Side-chain substitutions in a nanobody against V-type ATP synthase subunit F

The surface covered by this nanobody centred on a strand of V-type ATP synthase subunit F from the TACK group. The strand offered backbone hydrogen-bonding groups, a lysine and a valine, and the helices flanking it mixed nonpolar side chains with charged ones. All structures and outcomes described here were predicted by computation, and none was tested in the laboratory.

Target sequence: MRCMSERGSIASSPIAVTDDEILALAFEMIGISSKVLKGRSALIKFFRENENELPHVVFVNERVAEEISDYREDLLRRGKNKPIFAIVPDMEGSRGVRLRELSSLLARALGSEELRF

Starting nanobody: EVQLVESGGGVVQPGGSLRLSCAASGFPSFLYDMAWYRQAAGIERELIASIDTPLNINYVDSVKGRFTISRDNSENTMYLQMNSLRAEDTGLYYCAREGDSDDDFDYWGQGTLVTVSS

Folding the sequences together gives this model.
Amino acid sequence: MRCMSERGSIASSPIAVTDDEILALAFEMIGISSKVLKGRSALIKFFRENENELPHVVFVNERVAEEISDYREDLLRRGKNKPIFAIVPDMEGSRGVRLRELSSLLARALGSEELRF
Amino acid sequence: EVQLVESGGGVVQPGGSLRLSCAASGFPSFLYDMAWYRQAAGIERELIASIDTPLNINYVDSVKGRFTISRDNSENTMYLQMNSLRAEDTGLYYCAREGDSDDDFDYWGQGTLVTVSS
């Protein structure tokens, strides 16, 4: 509880929590603050400990959504109206494939050809 | 490979200031919880400041108001600005990153020494 009162003034800005570093980088590139976190226990602990500070929208990928399904159901049972979990597809394939997908996303957003990593 | 390298330690007089740097490599530091710990001689490391990504920054009471944690994402570097230093701030300062599969801090730098003395 004690670490929750010092948030900045951007109370409703979405965040992303994902187990895929490349997907988290993609969110950062479009202005969504992101965190990489893996594992059911760590994910549930994060969401329970920070529940009162979560914004109205939290992006998660499919794997994370499944890992926290008990927490998401518990929120609904308790009648909570935030956060709304916006579930995005997992990025699939090798690191090279996922980096190419990120490059394509950035190229469309920036109007440039494929970025090199 | 995750690497953390601290720098900026030195000898200062009470009331002085130092700025510590933690250069991260092998990962984008802004996606993970990062923290500063300190270790005085003969005692265990203590957490003094953390960035609880992406929601909060936290400080222990003994440094609140005097120390400021920050980061520069373009340089992949975390900082600790230490003002109004006191003798009890003397110690070895470590930066740390949370582990891949839990929220414990598993990755550590080598430490940088801060000595506050007259």

Residues are numbered sequentially along each chain, not by an antibody scheme. Initially, the binder's CDR1 loop lay against target residues from E21 to V36, CDR2 reached from target I15 and K35 across to F46 and E53, and CDR3 met target K35 and K45. Each design was compared with the parent sequence, meaning the best one up to that point.

1. Model output for D103->G indicated essentially unaltered binding to the target. In CDR3, D103 had formed a salt bridge with target K45 while lying near the like-charged E49, whereas glycine made no lasting contact. Losing an attraction and a repulsion together may have cancelled out. The parent sequence was kept.

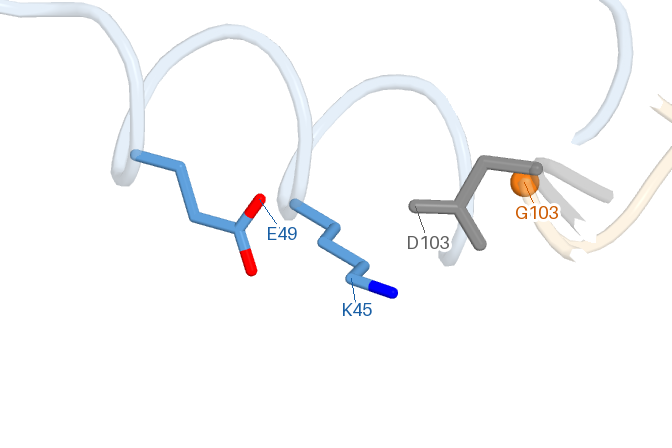
D103->G beside target K45 and E49, with the old side chain in gray, the new residue in orange and target residues in blue. Throughout, dashed lines are the polar contacts of just the one model drawn; the discussion ignores those that don't recur across predictions.

2. When F30->H was tried, binding to the target rose, per the model. The CDR1 phenylalanine had rested against target L25 and E28, and histidine kept only the E28 contact. A smaller, polar ring plausibly made a better neighbour for the glutamate. H30 was carried forward.

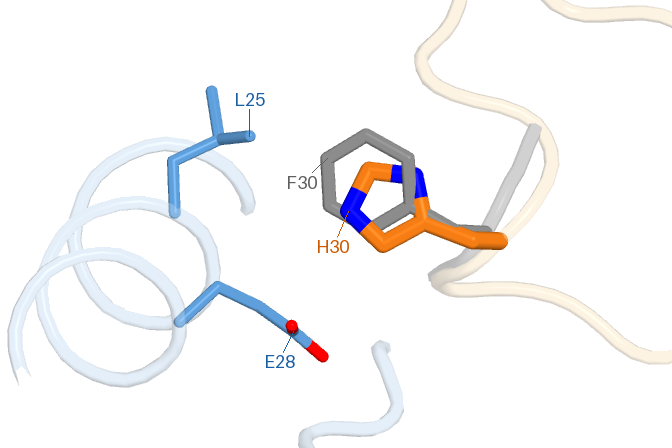
F30->H with target L25 and E28.

3. The D33->P variant was predicted to bind far less strongly. D33 in CDR1 had formed a salt bridge with target K35, and the variant could not be placed reliably on the target. Proline removes the charge and also restricts the backbone, so either effect could have been responsible. Aspartate stayed.

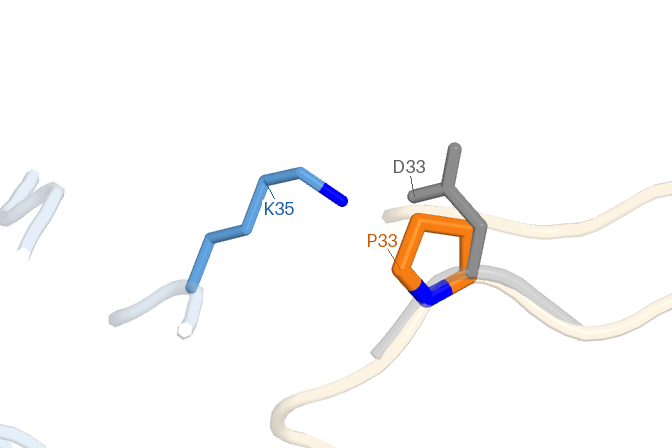
D33->P laid onto the parent's pose, with target K35.

4. L55->R yielded a binder predicted to grip the target much less firmly than the parent sequence did. The CDR2 leucine had nestled against target F46 and N50, but arginine only grazed target S33. A long, charged side chain apparently could not replace a nonpolar one beside the aromatic ring. Leucine was retained.

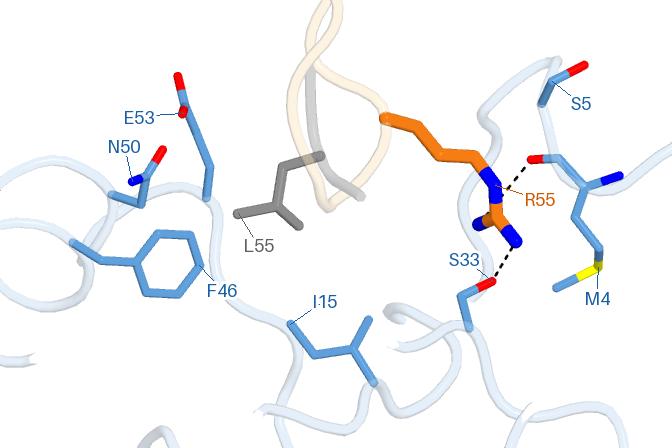
L55->R with target residues including S33, F46 and N50.

5. Within the binder, the Y32->I change sharply decreased predicted affinity for the target. The CDR1 tyrosine had hydrogen-bonded to target E21 and leaned on V36. With isoleucine, no dependable binding arrangement emerged. Isoleucine is nonpolar and lacks both the ring and the hydroxyl, so it presumably could not serve both partners. The substitution was dropped.

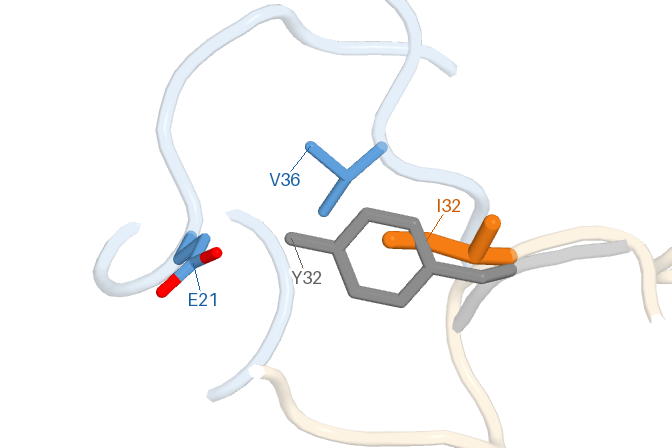
Y32->I with target E21 and V36.

6. The complex formed by the target and the binder bearing D52->T was predicted to be tighter than with the parent sequence. D52 in CDR2 had made no stable target contact, whereas threonine packed against target F46, although binder P54 lost its contact with target K35. Trading a carboxylate for a neutral side chain with a methyl group probably suited the aromatic surface. T52 joined H30 in the parent sequence.

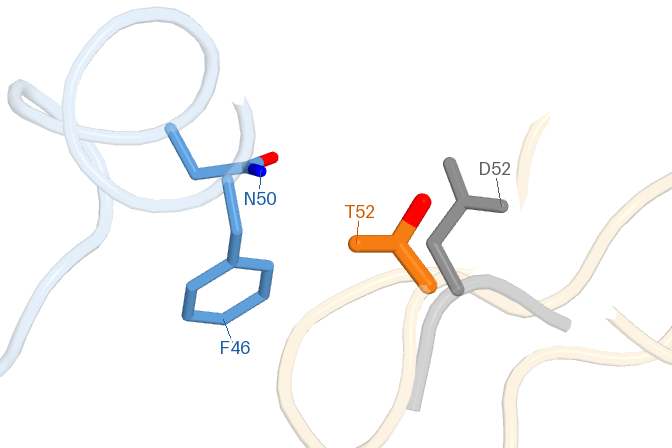
D52->T with target F46 and N50.

7. Model output for T52->W showed severely impaired binding to the target. Tryptophan lost threonine's contact with target F46 and found no steady replacement, though binder P54 again touched target K35. The bulky indole probably did not fit where the small side chain had sat. Threonine remained.

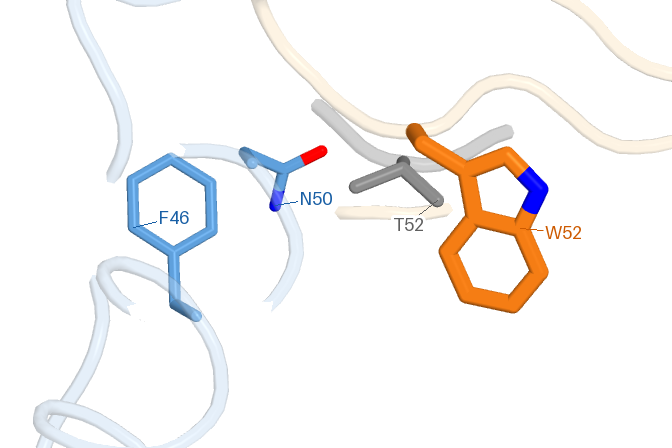
T52->W with target F46 and N50.

8. With P54->N, binding to the target dropped steeply, per the model. The CDR2 proline had sat against target I15 and S33, and the variant's position on the target was uncertain. Asparagine is more polar and more flexible, so it may have cost both nonpolar packing and loop shape. The parent sequence was unchanged.

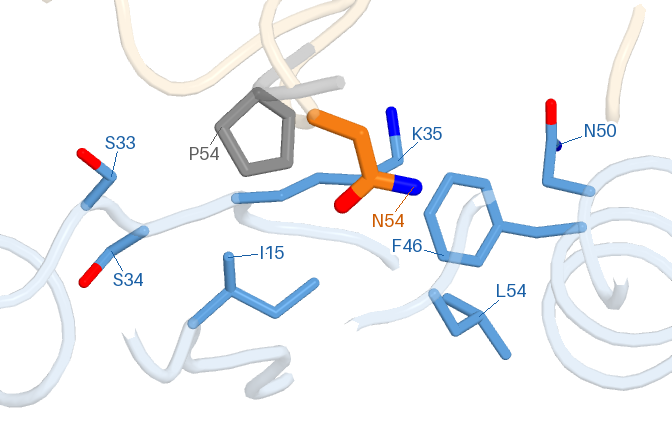
P54->N laid onto the parent's pose, with target residues including I15, S33 and K35.

9. The L31->R variant was expected to bind much less strongly. L31 in CDR1 had been tucked among target A24, L25, E28, S34 and V36, its backbone hydrogen-bonded to that of V36. Arginine gave no trustworthy model of the complex. Despite the nearby glutamate, this largely nonpolar niche between helix and strand seemed unable to house a long, charged side chain. Leucine stayed.

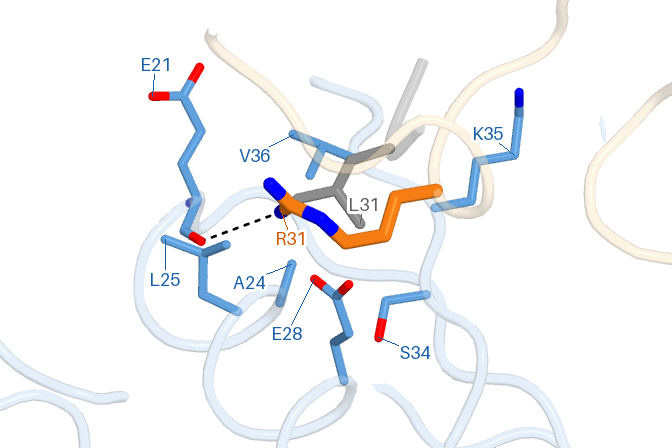
L31->R with target residues including A24, L25, E28 and V36.

10. T52->I yielded a binder expected to grip the target about as firmly as the parent sequence did. Isoleucine preserved the packing against target F46, and binder T53 gained a backbone hydrogen bond to target K35 without evident benefit. The tie suggested that a compact, branched shape mattered more than threonine's hydroxyl. T52 was kept.

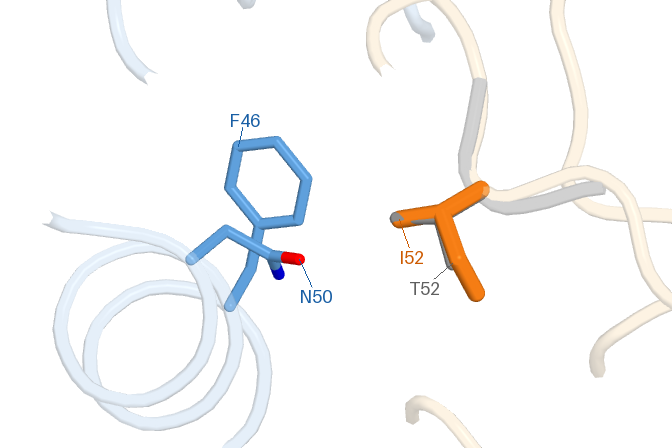
T52->I with target F46 and N50.

11. Within the binder, now carrying T52, a repeat of the D33->P change greatly decreased predicted affinity. Proline again removed the salt-bridge partner of target K35, and again the binder could not be positioned with confidence. The altered CDR2 evidently did not compensate, and D33 was retained.

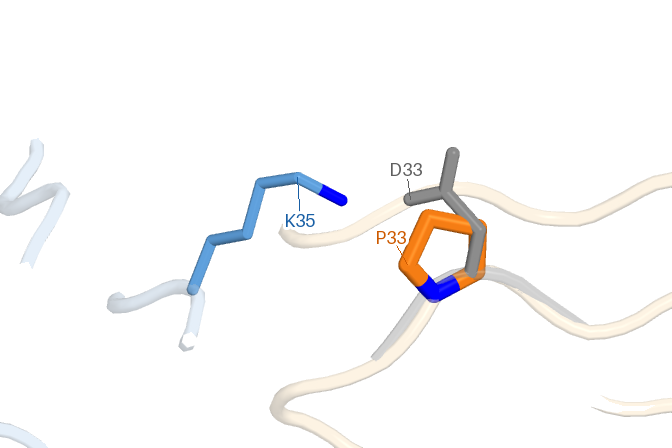
D33->P overlaid on the parent's pose, beside target K35.

12. The complex formed by the target and the binder bearing Y32->M was modelled as far looser than with the parent sequence. Tyrosine's hydrogen bond to target E21 and packing against V36 gave way to an unresolved binding arrangement. Flexible methionine fared poorly, as branched isoleucine had, suggesting a need for the ring, the hydroxyl or both. Tyrosine remained.

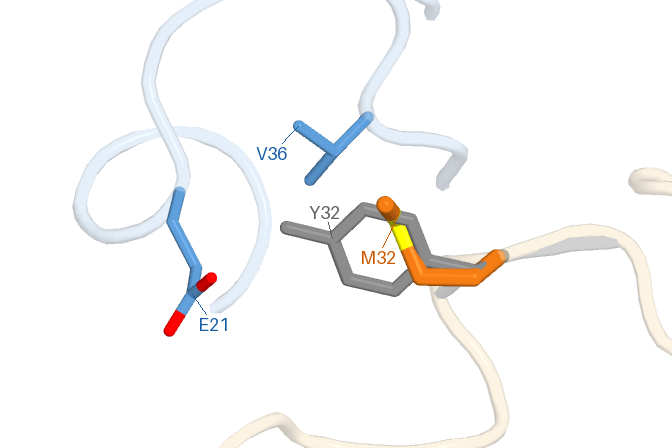
Y32->M laid onto the parent's pose, with target E21 and V36.

13. Model output for D104->E pointed to roughly unaltered binding. In the parent sequence, D104 of CDR3 had formed a salt bridge with target K45, but the longer glutamate held no consistent contact. As at binder position 103, pairing with this lysine appeared to add little overall. The substitution was not adopted.

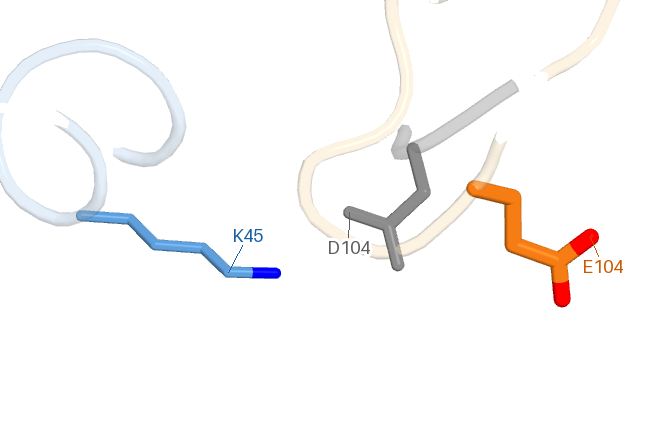
D104->E with target K45.

14. When L31->I was tried, binding to the target dropped, per the model. Isoleucine kept the backbone hydrogen bond to target V36 and the packing against L25, E28, S34 and V36, but no longer reached A24. Branching closer to the backbone probably filled the niche less well, though the penalty was milder than with arginine. Leucine was kept.

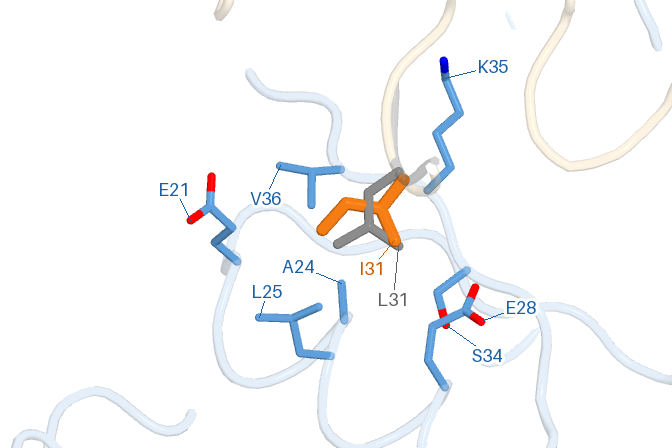
L31->I with target residues including A24, L25, S34 and V36.

15. The D100->S variant was predicted to bind more strongly. D100 in CDR3 had only brushed target K38, whereas S100 formed a backbone-to-backbone hydrogen bond with it, and the binder shifted on the target. Binder T53 gained a backbone hydrogen bond to target K35, while binder D102 packed against target G39 and hydrogen-bonded to the R40 backbone. The salt bridge between binder E98 and target K35 was lost. A small, neutral residue may have let the loop settle closer, outweighing that loss. S100 was carried forward.

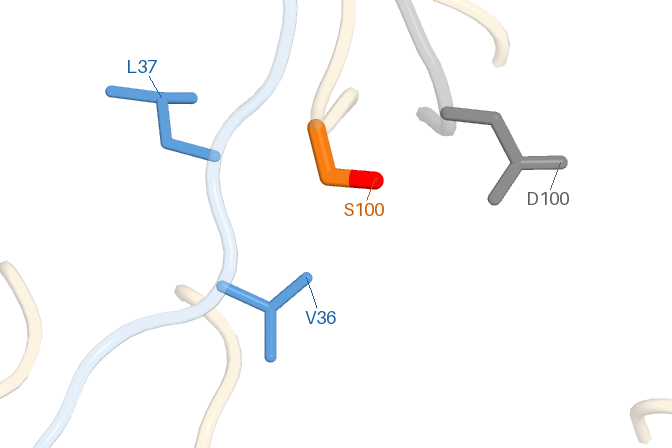
D100->S with the previous binder laid onto the new pose, beside target V36 and L37.

16. P54->S yielded a binder predicted to grip the target far less firmly than the parent sequence did. Proline had by then been resting against target I15, S33 and K35, and the serine variant found no well-defined placement. Together with the asparagine result, this suggested that proline's rigid, nonpolar ring was hard to replace with a small polar residue. Proline stayed.

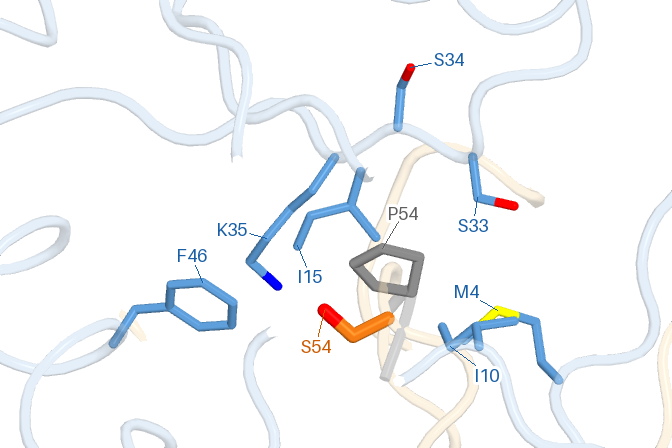
P54->S laid onto the parent's pose, with target residues including I15, S33 and K35.

The best design overall carried F30->H + D52->T + D100->S and was predicted to bind far better than the starting nanobody, with a confidently modelled interface.

Final nanobody: EVQLVESGGGVVQPGGSLRLSCAASGFPSHLYDMAWYRQAAGIERELIASITTPLNINYVDSVKGRFTISRDNSENTMYLQMNSLRAEDTGLYYCAREGSSDDDFDYWGQGTLVTVSS

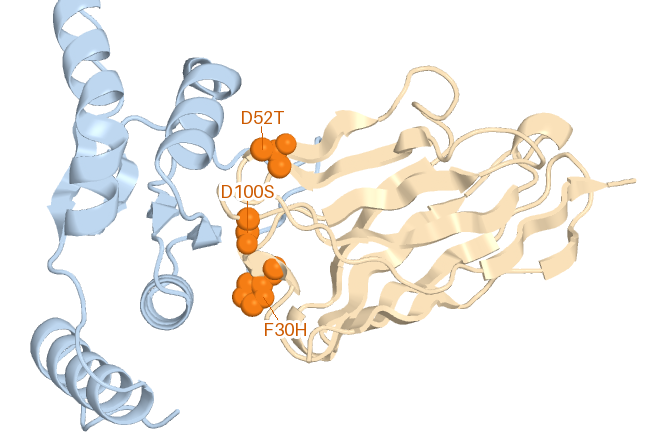
The whole final complex, with the target in pale blue, the binder in pale orange and the side chains of H30, T52 and S100 as orange spheres.

For this target, the predictions favored a binder anchored around the strand bearing K35 and V36. In CDR1, that meant leucine at 31 to fill the niche beside target A24, tyrosine at 32 to span target E21 and V36, and aspartate at 33 opposite target K35. Histidine was preferred to phenylalanine at 30, next to target E28. In CDR2, they favored proline at 54 against target I15, with leucine at 55 and a compact, neutral threonine or isoleucine at 52 against target F46. In CDR3, serine at 100 was preferred, accompanied by hydrogen bonds to the backbone of the target's K38 to A42 stretch, while individual salt bridges to target K45 appeared dispensable. The predictions argued against arginine at binder positions 31 or 55, isoleucine at 31, nonaromatic replacements at 32, proline at 33, aspartate or tryptophan at 52, and small polar residues at 54.